# Side-chain edits in a minibinder against a Flavobacterium 4'-phosphopantetheinyl transferase

The site on this target, a 4'-phosphopantetheinyl transferase superfamily protein from Flavobacterium, mixes aromatic and aliphatic surface with charged side chains and exposed backbone. A binder must cover the nonpolar parts without leaving buried polar groups unpaired. Nothing was measured here: all structures and outcomes were computed.

Target sequence: MIGNDIVDLALAKKQSNWRRKGYLEKIFTQQEQHLINNTQNPNLMVWNLWSRKEAAYKIYNRETSIRAFIPLQLECSYESENIGTVSCRGFEYFTKTVLSEDFVYTIAVSQQDLFKTIAAIVIEDKIIKVDGIPFLENQNSSFKRVVSITHHGRFWKGIALKFEY

Starting binder, 89 residues: QKLGLTKEELAELKYIKDEYFKSDDDFDKFFAEIKDFVKKNGPYASLGDIVEILEELLKKFASKPISQEDLSFLVDLMRPFKFGYDYDQ

Predicted complex (target, then binder):
């Protein structure tokens, strides 16, 4: 399916001290820590990798109904700052990340071709939650469309599947 | 309780409890409401949702305003729990 995550970089800098002893080891694999430690902008890499894990976990949880403390099992394979995969317990998710001075925004999908079927939604669209899982109330029919919603600081982002649910 | 907390994180939590809460009971209520929020919303809670709930609960239970540094510790502590802290054990 789909998941997303947005990080307001200015706000995250105020709200997080990821350099705190033991923090990176709890969240990031050794490979991911290597990426963080060997980039010119470690703060941006932290939020890039974090947003990928968050976006992918939304799919994992929704598809399996499993809730577990597994950030280390959401393993990022970093291809570039904009593209990668996340593997989790035998599943693989595909990510696209948009970077700016102001935010990091990642969309994850369970199949590559789903990127073509994603539509942005606006804050005015009607969102309903079933057991904490968000759905878009379809304006053209009674069918519930799969959505993912994220917000942080200045930014709100929502995505939905167009026709393939 | 098995939250995956390091020795250092537990020490910082004890400091925050002693600094910002008048009683262990107030801290326990604060922490219980955080756990409930994570249980209900964890996979789908944004960073904004986490900060909002922390600030709301601190206003309700803390004896004084929390510093930005101590708030950032709590935010960072809660972020991994989104992945599925299990309250049913």
């Amino acid at each position: 399916m789909i998941g997303n995550d947005i990080v307001d970089l200015a706000l995250a800098k105020k709200q997080s001290n990821w350099r705190r002893k033991g923090y990176l080891e709890k969240i990031f694999t050794q490979q991911e820590q290597h990426l963080i430690n060997n980039t010119q902008n470690p703060n941006l890499m932290v939020w890039n990798l974090w947003s990928r894990k968050e976006a992918a976990y939304k799919i994992y949880n929704r598809e399996t109904s499993i809730r577990a403390f597994i950030p280390l099992q959401l393993e990022c394979s970093y291809e570039s700052e904009n593209i990668g995969t996340v593997s989790c317990r035998g599943f693989e998710y595909f990510t696209k990340t948009v970077l700016s001075e102001d935010f990091v925004y990642t969309i994850a999908v369970s199949q590559q071709d789903l990127f073509k079927t994603i539509a942005a939604i606006v804050i005015e669209d009607k969102i309903i939650k079933v057991d904490g899982i968000p759905f878009l109330e379809n304006q053209n029919s009674s069918f519930k469309r799969v959505v993912s919603i994220t917000h942080h600081g200045r930014f709100w982002k929502g995505i939905a599947l167009k026709f393939e649910y | 309780q098995k939250l995956g907390l390091t020795k250092e994180e537990l020490a910082e939590l004890k400091y925050i409890k002693d600094e910002y809460f008048k009683s262990d009971d107030d801290f326990d209520k604060f922490f219980a409401e955080i756990k409930d929020f994570v249980k209900k919303n964890g996979p789908y809670a944004s960073l904004g949702d986490i900060v909002e709930i922390l600030e709301e609960l601190l206003k309700k239970f803390a004896s004084k305003p929390i510093s930005q540094e101590d708030l950032s510790f709590l935010v960072d502590l809660m972020r991994p729990f989104k992945f599925g802290y299990d309250y049913d054990q």

Each candidate was built from and compared with the best design so far, called the reference.

## I53T and S72A

With I53T and S72A, predicted binding improved, and both edits were kept. In binder helix 4, position 72 traded a hydrogen bond to target R20 for contact with target Q15. Position 53, in helix 3, had no steady target contact before or after, although its neighbour E52 gained a hydrogen bond to target H151. Neither edit could be credited alone.

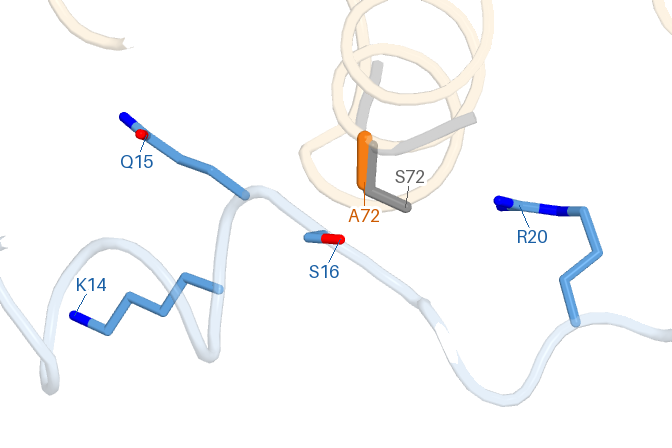
S72A, with the old side chain in gray, the new in orange, and target K14, Q15, S16 and R20 in blue. Each close-up shows one of several predicted models, with close polar atoms joined by dashes; only those that persist from model to model count as bonds in the text.

## V75F

Compared with the reference, V75F showed a large gain in predicted affinity and was carried forward. The helix 4 valine had only grazed target Q15, whereas phenylalanine lay against both Q15 and S16. Binder L47 also gained contact with target V7 and W50. The larger side chain probably covered surface that valine could not reach.

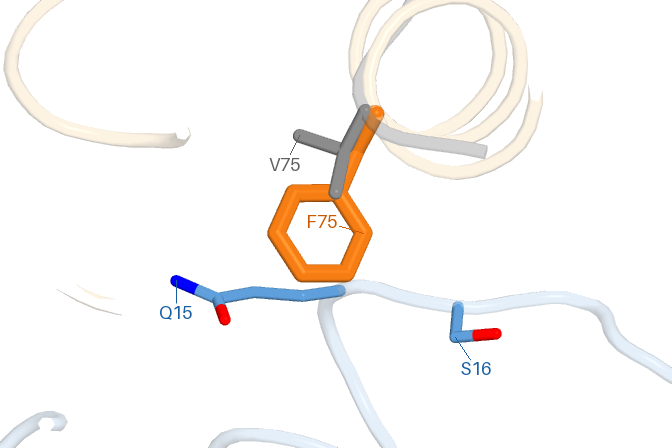
V75F beside target Q15 and S16.

## K82R and F83K

The modelled effect of K82R with F83K was strongly detrimental, and the reference stood. The candidate could not be placed reliably. In helix 4, K82 had formed a salt bridge with target E54, while F83 had nestled among target W50, Y57, P71 and L74. A charge in that largely nonpolar pocket was a plausible cause, though not isolated.

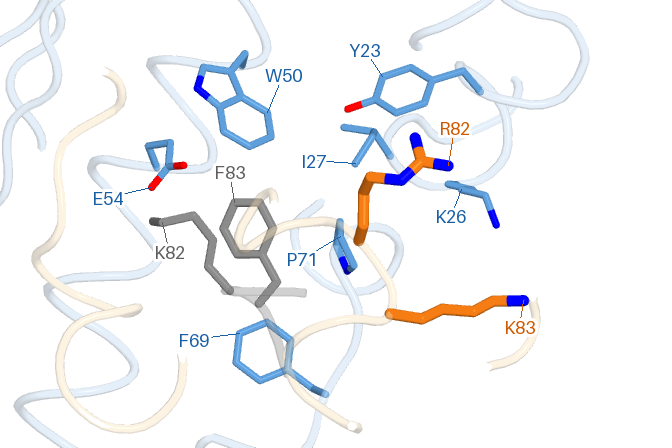
K82R and F83K laid onto the earlier pose, near target I27, W50, E54 and P71.

## A72T and F75L

A72T with F75L registered as making little difference to predicted affinity and was not kept. Binder T72 hydrogen-bonded to the target K14 backbone and touched target Q15 and S16, while binder L75 retained only Q15. Gains at one position may have offset losses at the other.

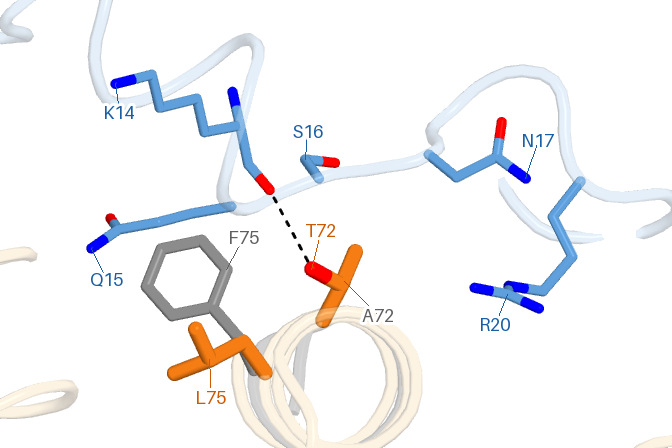
A72T and F75L with target K14, Q15, S16 and R20.

## L47E and R79M

When L47E and R79M were introduced, the modelled complex was about as tight, leaving the reference unchanged. In helix 3, glutamate gave up leucine's contact with target V7 and approached the like-charged target D5, but hydrogen-bonded to target W50, perhaps in compensation. In helix 4, methionine lost arginine's hydrogen bonds to target S16 and Y23 while still touching W50.

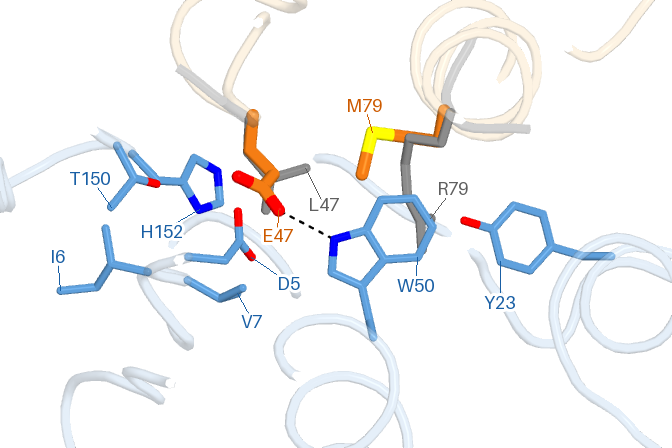
L47E and R79M among target D5, V7, Y23 and W50.

## K2S and S46V

Versus the reference, K2S with S46V was predicted to bind far worse and was dropped. No dependable pose emerged. Of these binder loop residues, K2 had lacked steady target contact, whereas S46 had hydrogen-bonded to the backbone and side chain of target H151. Losing that hydroxyl was the likelier cause, although the edits were not separated.

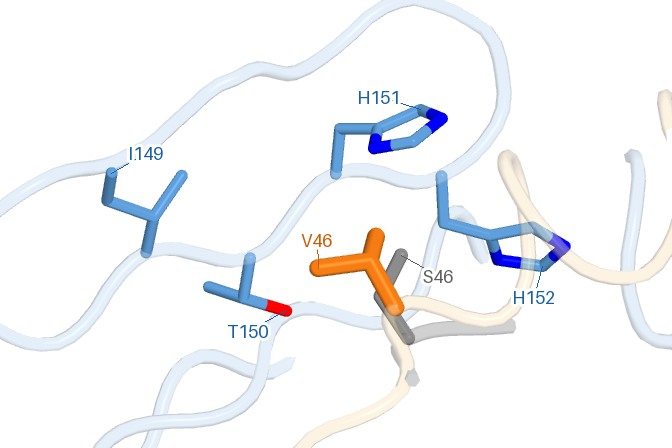
S46V laid onto the earlier pose, beside target T150, H151 and H152.

## K39E and F73L

With K39E and F73L, predicted binding worsened, and neither was retained. In helix 2, K39 had only brushed target R67, and E39 made a backbone hydrogen bond to it. In helix 4, L73 still met target R20, but binder D76 lost its backbone hydrogen bond to target Y23. Helix 4 may have sat less snugly, though the contacts did not single out either edit.

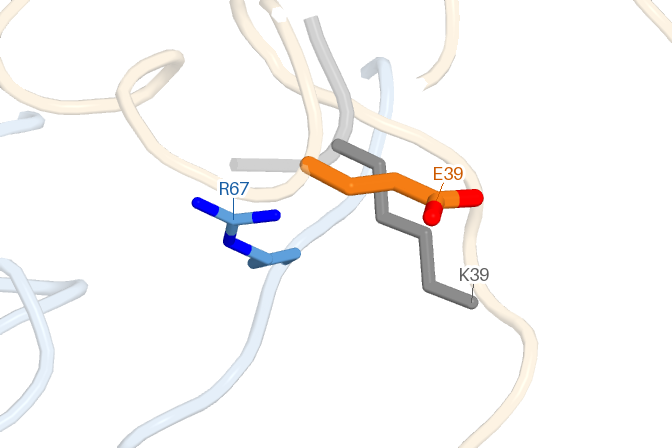
K39E next to target R67.

## Y44E and P80V

Relative to the reference, Y44E with P80V showed a large gain in computed affinity, and both edits were adopted. In helix 2, position 44 exchanged a hydrogen bond to target N61 for a salt bridge with target R62. In helix 4, valine kept proline's contacts with target K26 and I27 and added Y23. Charge pairing, fuller packing and removal of a helical proline could each have contributed.

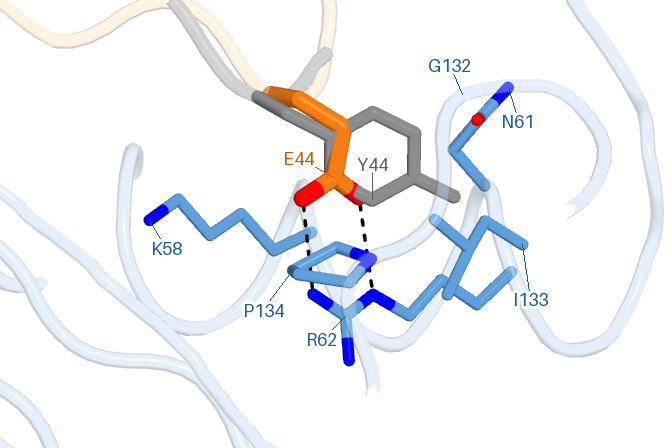
Y44E with target K58, N61, R62 and P134.

## G48F

The predicted effect of G48F was severely detrimental, and the edit was discarded. This helix 3 glycine had formed a backbone-to-backbone hydrogen bond with target H151. Phenylalanine touched H151 but lost that bond, and binder S46 and E52 also lost hydrogen bonds to the histidine. A side chain here probably blocked close approach to the target strand.

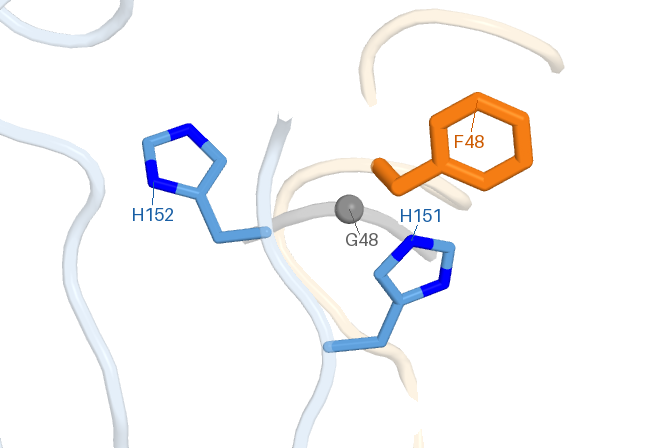
G48F beside target H151 and H152.

## G48N and D76K

G48N with D76K was flagged for a large predicted affinity loss and set aside. Its placement on the target was uncertain. Besides replacing the glycine, it reversed the charge of a helix 4 aspartate that had hydrogen-bonded to target S16 and the N17 backbone. Either change might have sufficed.

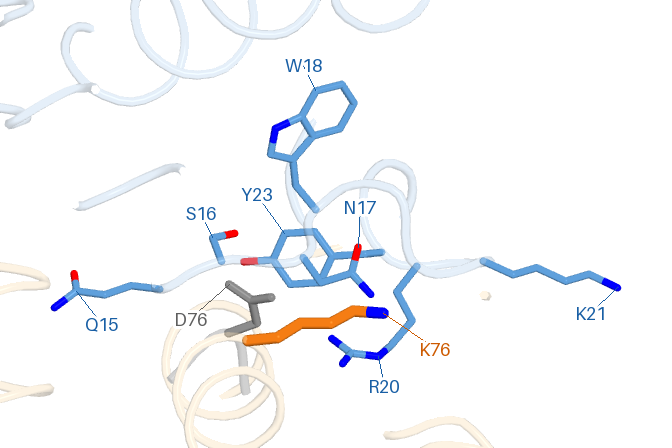
D76K laid onto the earlier pose, near target S16, N17, R20 and Y23.

## K40E and L47K

When K40E and L47K were introduced, the modelled complex was much weaker, so the reference remained. In helix 2, position 40 lost a marginal contact with target R67. Binder L47 had rested against target V7, W47, W50 and H152; lysine instead formed a salt bridge with target D5, and the pose shifted. That ion pair apparently could not repay the lost contacts.

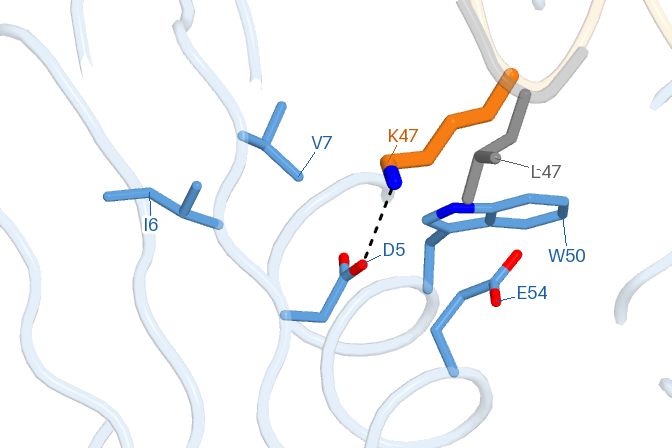
L47K with the old binder laid onto the new pose, near target D5, V7 and W50.

## K39R and F83L

K39R with F83L was predicted to bind about as well as the reference and was not adopted. Binder position 39 kept its backbone hydrogen bond to target R67, which needs no particular side chain. Binder L83 lost target E54 and L74 but still reached I27, W50, Y57 and P71, suggesting that an aliphatic group could serve this pocket.

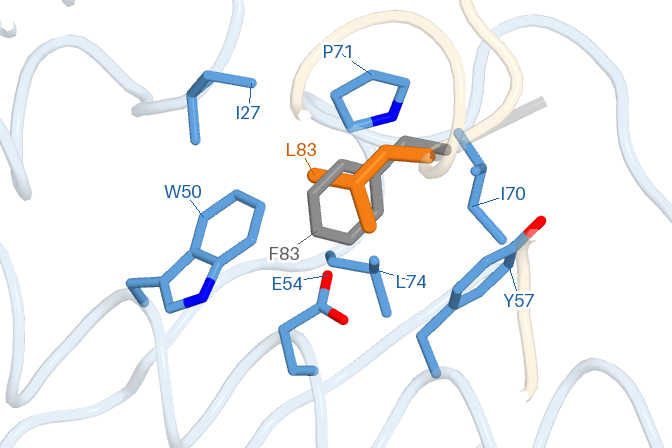
F83L among target I27, W50, Y57, P71 and L74.

## R79M

With R79M alone, predicted binding held steady, and the reference kept arginine. Methionine gave up the hydrogen bonds to target S16 and Y23 but stayed against target W47 and W50. Arginine's nonpolar stem may therefore have mattered more than its charged tip.

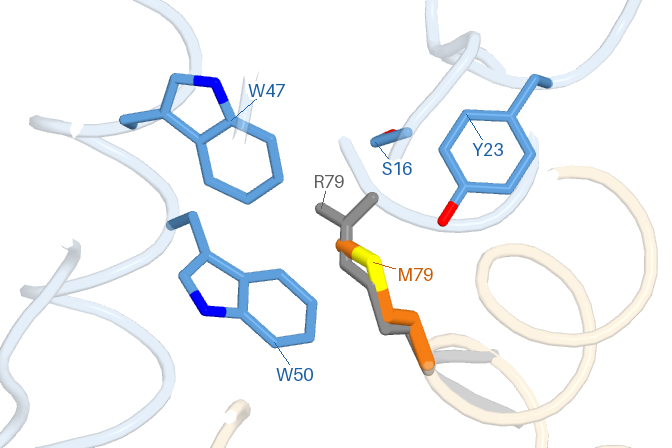
R79M with target S16, Y23, W47 and W50.

## F75V and V80S

Compared with the reference, F75V with V80S lost predicted affinity and was rejected. Binder V75 only skimmed target Q15, while binder S80 lost target Y23 and scarcely reached K26 and I27. Both smaller side chains probably left helix 4 underpacked, consistent with the earlier V75F result.

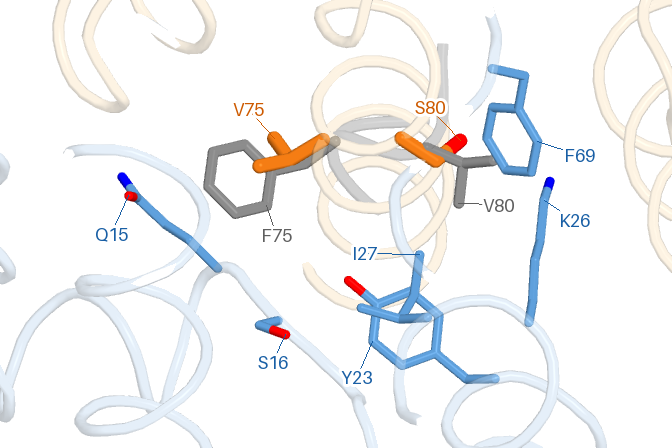
F75V and V80S near target Q15, S16, Y23, K26 and I27.

## L47N and R79P

The computed effect of L47N with R79P was strongly unfavorable, and neither was kept. Binder N47 retained only target H152, and binder P79 only target W50. Neighbouring V80 lost target Y23 and I27. Asparagine probably covered the nonpolar patch poorly, and proline may have distorted helix 4.

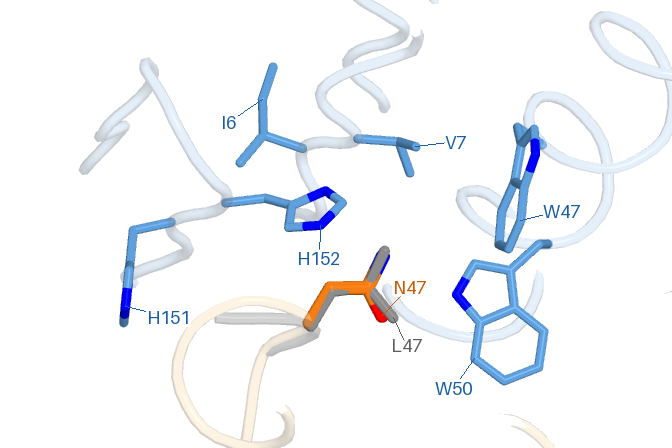
L47N among target V7, W47, W50 and H152.

## F73Q

F73Q registered as a predicted affinity loss, leaving the reference in place. Glutamine still met target R20, but binder D76, R79 and V80 each lost an interaction with target Y23. As with the candidate carrying leucine here, removing the ring may have unsettled helix 4.

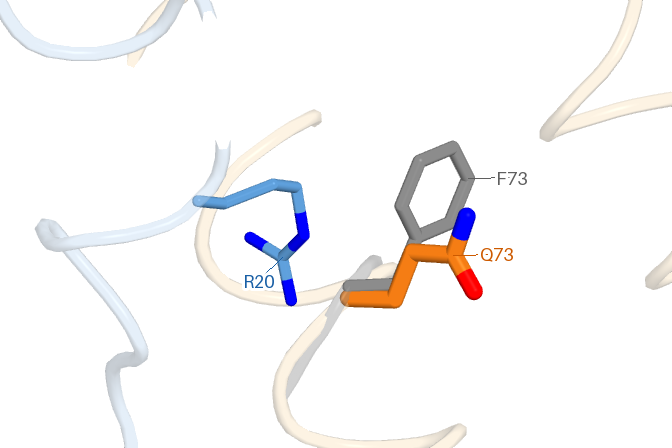
F73Q next to target R20.

## P43E and L47T

When P43E and L47T were introduced, the predicted complex was far weaker, and both were dropped. In helix 2, E43 preserved proline's contacts with target Y57, N61 and R67 and added a salt bridge to R67. Binder T47 lost target V7, W47 and W50. That lost packing was a plausible cause, though P43E could not be excluded.

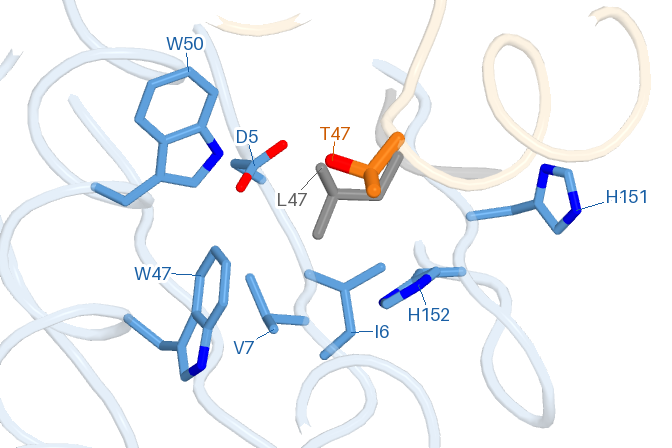
L47T among target V7, W47, W50 and H152.

## The final design

The best design carried Y44E, I53T, S72A, V75F and P80V. It was predicted to bind far better than the starting binder, with a confidently modelled interface.

Final sequence: QKLGLTKEELAELKYIKDEYFKSDDDFDKFFAEIKDFVKKNGPEASLGDIVETLEELLKKFASKPISQEDLAFLFDLMRVFKFGYDYDQ

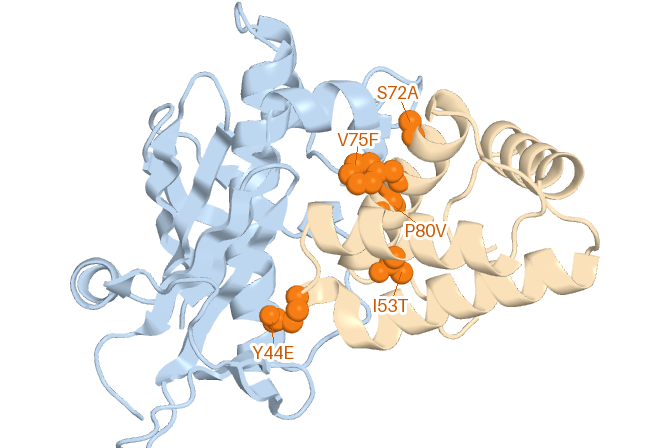
The final complex, with the target in pale blue, the binder in pale orange, and side chains that differ from the start as orange spheres.

## What the predictions favored

The predictions favored a well-filled nonpolar face on binder helix 4. A large side chain at 75, against target Q15 and S16, had the clearest support. Phenylalanine was preferred at 73, phenylalanine or leucine served at 83, and arginine or methionine at 79. Binder V80 and E44, the latter facing target R62, were favored together, as were T53 and A72.

Beside target H151, the models favored glycine at binder position 48 and, on evidence from paired edits, serine at 46. Paired edits likewise supported keeping binder D76 for its hydrogen bonds and L47 against target V7, W47 and W50. Position 47 was not strictly hydrophobic, since glutamate bonded to W50 was tolerated alongside R79M.

The changes to avoid were bulk at binder position 48 and loss of the ring at 73 and, less certainly, lysine at 76 or 83, proline at 79, and lysine or a short polar residue at 47. A new salt bridge accompanied better predicted binding only when the nonpolar packing was preserved.